Substitutions in a minibinder against a Verrucomicrobiae glycosyltransferase

The target is a glycosyltransferase from Verrucomicrobiae.

Target sequence: MPETSDDQRALHARVVMMLKAPLEGYAKTRLASALGAPGAQDAYEELLKVLFDSLEDLPDMELRVSPKESLKWAQSMCRRPDWSVQWQGDGNLGERLERAARETLIHHSAVILIGADCPYIQPEDIAKAFAALETHEAVIGPARDGGYWLLGLKKPFPDLFTRMPWSTHQVFQETVHRLERMRVPYQRLRLLEDVDELDAWQRFQSHRSTD

Starting binder sequence: SEYEEALAEYKSLGGILNRIWVALATAKAELKRMPKSGEVERKMEIVNELTELHKKAYIAFKAYGDKKLAELQ

All structures and outcomes here are a model's predictions, plausible but untested by experiment.

1. The first step, p.Ala25Ser in the binder's first helix, scores below the starting design. Alanine rests against target Pro123, whereas serine only grazes Pro123 and Ala127. A hydroxyl is probably a poor match for this nonpolar patch, so alanine stays.

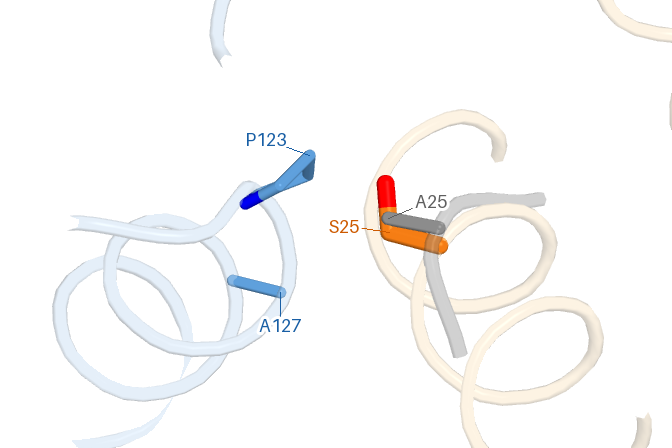
The p.Ala25Ser substitution beside target Pro123 and Ala127, with the old side chain in gray, the new one in orange and target residues in blue. The close-ups each come from a single predicted structure, whose polar contacts are dashed; the text counts only contacts that most of the models share.

2. With p.Arg19Asn, also in the first helix, the binder scores about level with the start. Arginine forms a salt bridge with target Glu134, lies against Arg9 and Ala10, and hydrogen-bonds to the Arg9 backbone. Asparagine hardly reaches target Ala10 and Glu134. The lost contacts seem to add little, as is common where water competes for charged groups. Arginine is retained.

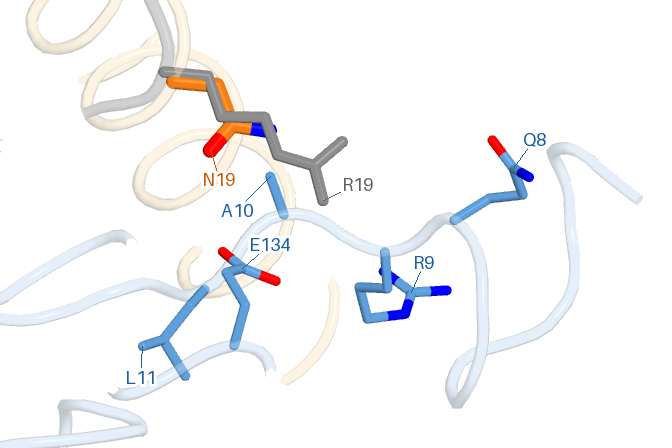
Binder p.Arg19Asn with target Arg9, Ala10 and Glu134.

3. In the second helix, p.Phe61Trp scores above the start and gives the best design so far. Phenylalanine contacts target His12, and the larger indole keeps that contact while extending to Asp60. Meanwhile, binder Leu17 replaces binder His54 against target Pro59. The broader aromatic surface is a likely source of the gain, though the rearrangement may contribute.

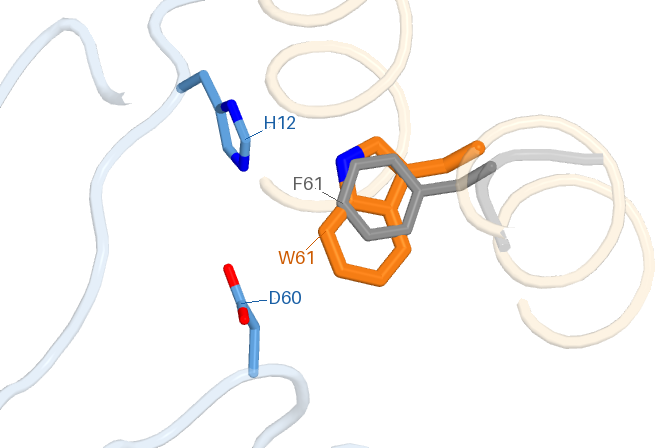
Binder p.Phe61Trp with target His12 and Asp60.

4. The substitution p.Glu5Leu scores on a par with the best design so far and is set aside. At this position early in the first helix, neither side chain has a lasting contact with the target, which may be why trading a charge for a hydrophobic group matters so little.

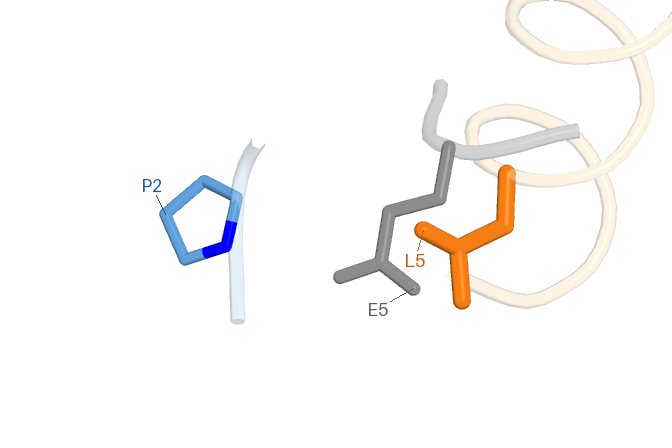
Binder p.Glu5Leu with target Pro2.

5. Near the end of the second helix, p.Leu69Val scores about the same as the best design so far, and leucine stays. Leucine only brushes target His107, and the shorter valine has no steady partner. Elsewhere, binder Asn18 gains a hydrogen bond to the backbone of target Leu11, while binder Arg33 loses a salt bridge with target Glu124. These changes may cancel, or both may be minor.

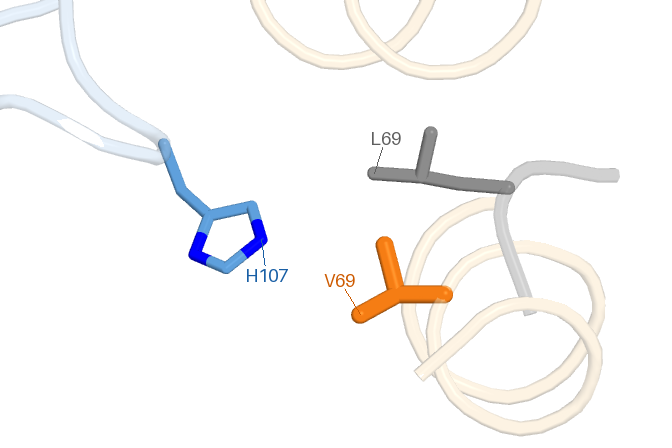
Binder p.Leu69Val with target His107.

6. This step combines p.Glu9Phe, p.Arg19Asp, p.Ala25Ile and p.Ala29Ser in the first helix, and it scores far below the best design so far. Aspartate puts a negative charge near target Glu134, where arginine makes a salt bridge. Isoleucine spreads beyond alanine's contact with target Pro123 to Glu124 and Ala127. Serine keeps the contact with target Glu124, and phenylalanine loses glutamate's faint touch on target Arg9. Charge repulsion and crowding at position 25 are plausible causes, but neither is tested alone. Read alongside step 2, this suggests that adding a repulsion can cost more than removing an attraction. All four substitutions are dropped.

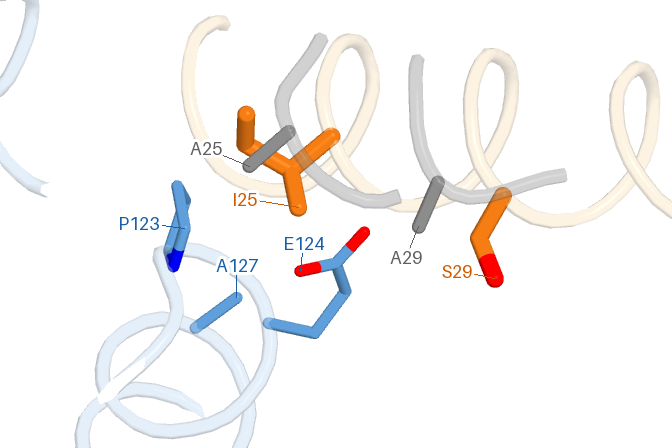
Binder p.Ala25Ile and p.Ala29Ser with target Pro123, Glu124 and Ala127.

7. Together, p.Glu4Met, p.Ala8Phe, p.Lys11Glu and p.Lys32Thr, all in the first helix, score below the best design so far and are discarded. Binder Lys11 lies along target His107 and His108, but glutamate turns to hydrogen-bond with target His12, and binder Tyr3 loses its hydrogen bond to His107. Phenylalanine makes fuller contact with target Arg9 than alanine does, threonine gives up a light touch on target Gln122, and position 4 stays out of contact. A looser hold around target His107 could explain the decline, though no single substitution can be blamed.

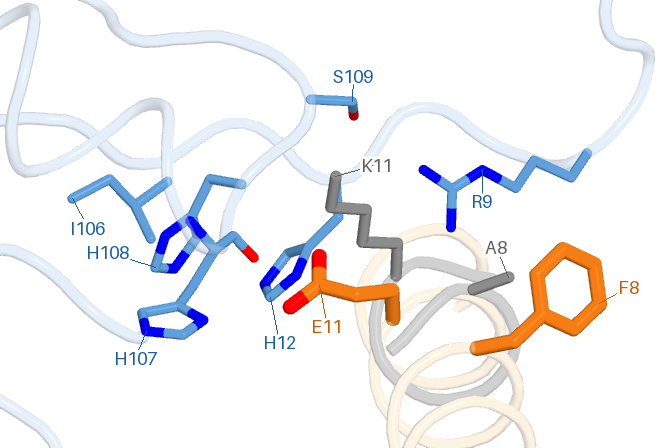
Binder p.Lys11Glu and p.Ala8Phe with target Arg9, His12, His107 and His108.

8. On its own, p.Lys11Arg scores roughly even with the best design so far. Arginine keeps lysine's contact with target His107, exchanges His108 for His12, and hydrogen-bonds to the target backbone at Leu105, Ile106 and His107. Either long, positive side chain appears to suit the site, and the extra hydrogen bonds bring no evident advantage. Lysine remains.

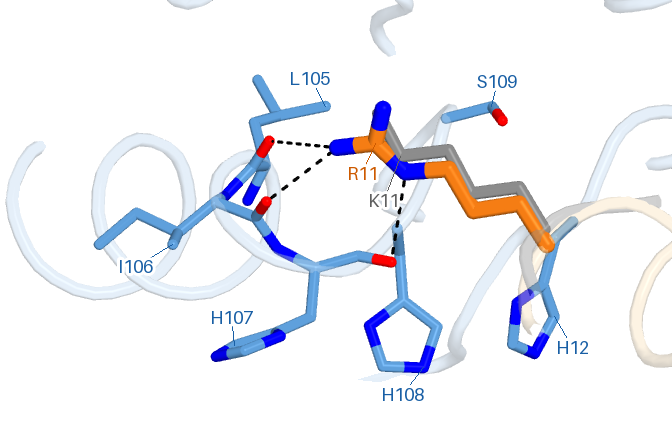
Binder p.Lys11Arg with target His12, Leu105, Ile106, His107 and His108.

9. The first-helix pair p.Ser12Arg and p.Ile20Val scores above the best design so far, and both are carried forward. Serine sits against target Arg9, whereas arginine has no stable contact, and neither residue at position 20 engages the target. Binder Asn18 gains a hydrogen bond to the backbone of target Leu11. The substituted residues' own contacts do not explain the improvement, and their contributions cannot be separated.

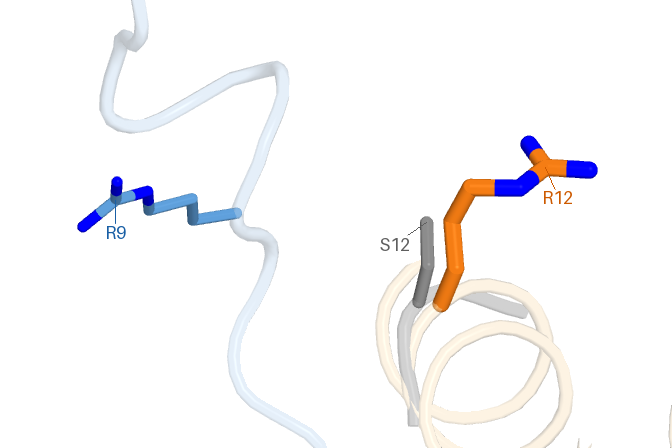
Binder p.Ser12Arg with target Arg9.

10. Back in the second helix, p.Leu69Tyr scores neither clearly above nor below the best design so far and is not adopted. Tyrosine leans on target His107 and hydrogen-bonds to it, where leucine scarcely reaches. Since valine also changes little, position 69 seems to have little influence whether or not it meets the target.

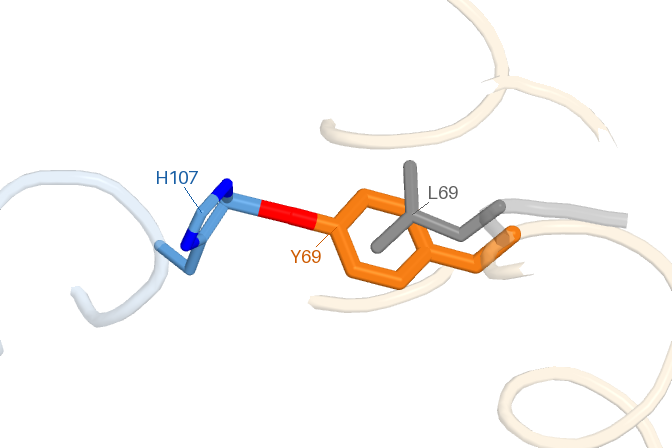
Binder p.Leu69Tyr with target His107.

11. A design carrying p.Leu7Asn, p.Gly15Leu, p.Trp21Phe and p.Ala29Lys in the first helix scores far below the best design so far. Binder Trp21 occupies a hydrophobic site formed by target Leu58, Pro59, Pro123, Ile126, Ala127 and Phe130, and hydrogen-bonds to the Asp57 backbone. Phenylalanine, smaller and without a ring NH, meets only target Asp57, Leu58 and Pro123. Asparagine loses leucine's contact with target His107, and binder Leu15 loses glycine's light contact with target Ala10, Leu11 and His12. The whole binder shifts, and its Tyr3 and Lys11 also leave target His107. New contacts, including a salt bridge from binder Lys29 to target Glu124, do not compensate. Losing the indole is a likely contributor, but the other substitutions may matter too, and none is kept.

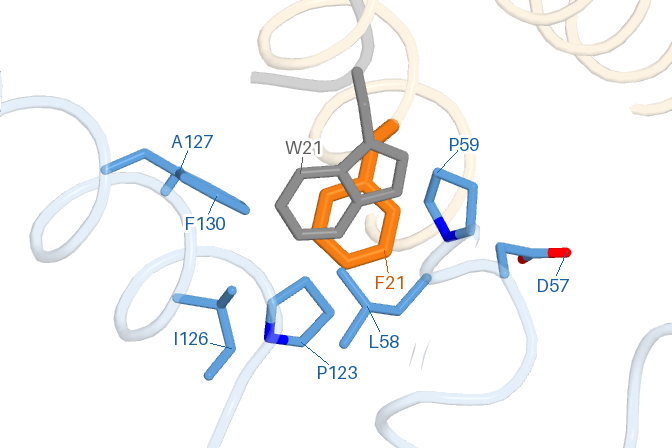
Binder p.Trp21Phe with target Asp57, Leu58, Pro59, Pro123, Ile126, Ala127 and Phe130.

12. The first-helix set p.Tyr3Phe, p.Leu7Met, p.Arg19Gln and p.Ala29Val scores below the best design so far and is left behind. Without its hydroxyl, position 3 loses the hydrogen bond to target His107. Glutamine still contacts target Ala10 but forms no salt bridge with Glu134, while methionine and valine preserve the contacts with target His107 and Glu124, respectively. Because the salt bridge seems dispensable in step 2, the tyrosine hydroxyl is a reasonable suspect, although this step does not isolate it.

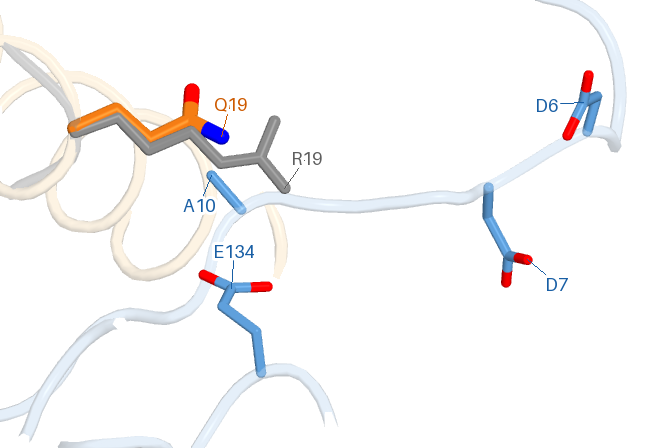
Binder p.Arg19Gln with target Asp6, Asp7, Ala10 and Glu134.

13. With p.Val40Ala, early in the second helix, the binder scores above the best design so far and takes its place. Neither valine nor alanine holds a contact with the target, and binder Asn18 loses its hydrogen bond to the backbone of target Leu11. The contacts leave this gain unexplained.

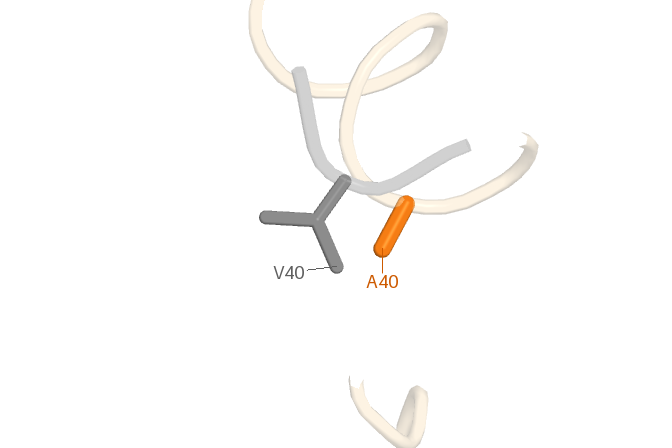
Binder p.Val40Ala, with no target residue near enough to be drawn.

14. The single substitution p.Gly14Asp, in the first helix, scores far below the best design so far. Glycine just touches target His12, and with aspartate the model cannot place the binder reliably. The helix probably passes too close to the target here to accommodate a charged side chain, though size and charge cannot be told apart. Glycine stays.

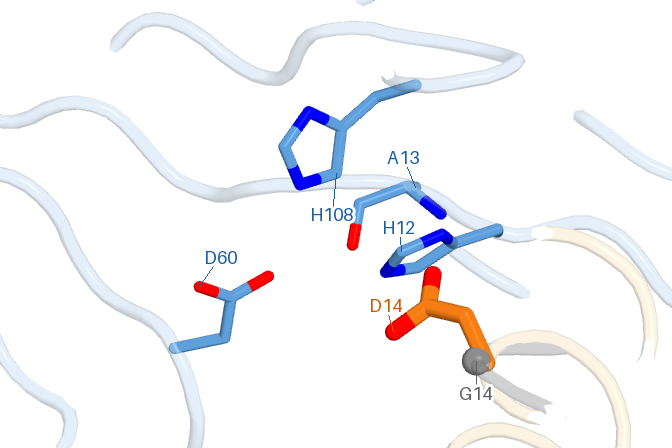
Binder p.Gly14Asp laid onto the earlier design's pose, with target His12, Ala13, Asp60 and His108.

15. Combining p.Leu17Met and p.Arg33Tyr in the first helix with p.Ala60Pro and p.Ala63Thr in the second gives a binder that scores above the best design so far, and all four are kept. Methionine, like leucine, rests on target Pro59. Tyrosine reduces arginine's salt bridge with target Glu124 to a glancing contact, and positions 60 and 63 remain off the interface. Hydrogen bonds appear from binder Asn18 to the target Leu11 backbone, from binder Lys32 to target Gln122, and from binder Trp61 to target His12. Proline usually strains a helix, yet this combination tolerates it. A subtle adjustment of fit may explain the gain, which belongs to the group as a whole.

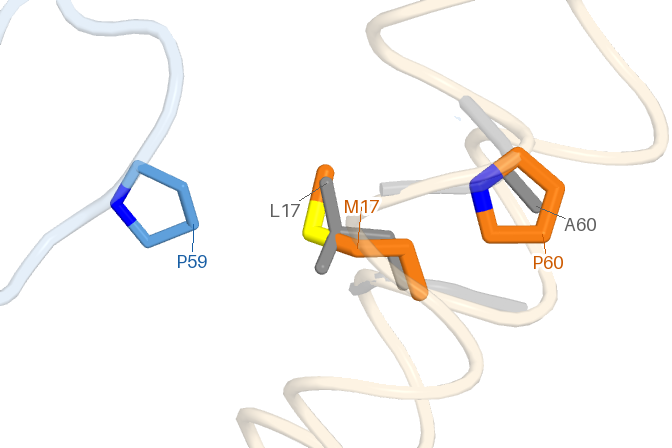
Binder p.Leu17Met and p.Ala60Pro with target Pro59.

The design from step 15 is the best overall. It scores far above the start, and its interface is predicted with confidence. It carries p.Ser12Arg, p.Leu17Met, p.Ile20Val, p.Arg33Tyr, p.Val40Ala, p.Ala60Pro, p.Phe61Trp and p.Ala63Thr.

Final binder sequence: SEYEEALAEYKRLGGIMNRVWVALATAKAELKYMPKSGEAERKMEIVNELTELHKKAYIPWKTYGDKKLAELQ

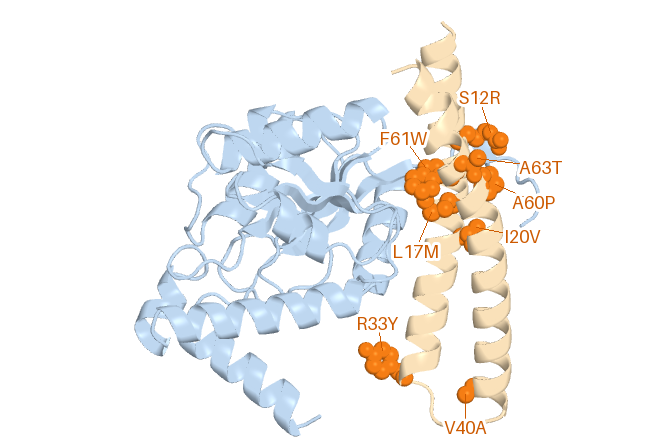
The final complex, with the target in pale blue, the binder in pale orange and side chains that differ from the start as orange spheres.

The predictions favor a binder whose first helix presents a nonpolar face to the target surface around Pro59, Pro123, Ala127 and Phe130. Binder Trp21 sits at its center, supported by Val22, methionine or leucine at 17, and a small alanine at 25. On the second helix, tryptophan is preferred to phenylalanine at 61, against target His12 and Asp60.

Around this core, the favored designs keep Gly14 near target His12, and Tyr3, Leu7 and a long positive residue at 11 against target His107. They also retain hydrogen bonding from binder Asn18 to the target backbone and a salt bridge from binder Lys28 to target Asp57, although no step substitutes either residue.

The predictions argue against aspartate at 14 and serine at 25. Less certainly, because the evidence comes from combined substitutions, they disfavor a smaller ring at 21, bulk at 25 and negative charge at 11 or 19. Extra hydrogen bonds from positions 11 and 69 bring no predicted benefit, while a residue away from the interface, such as binder Ala40, can still improve a design.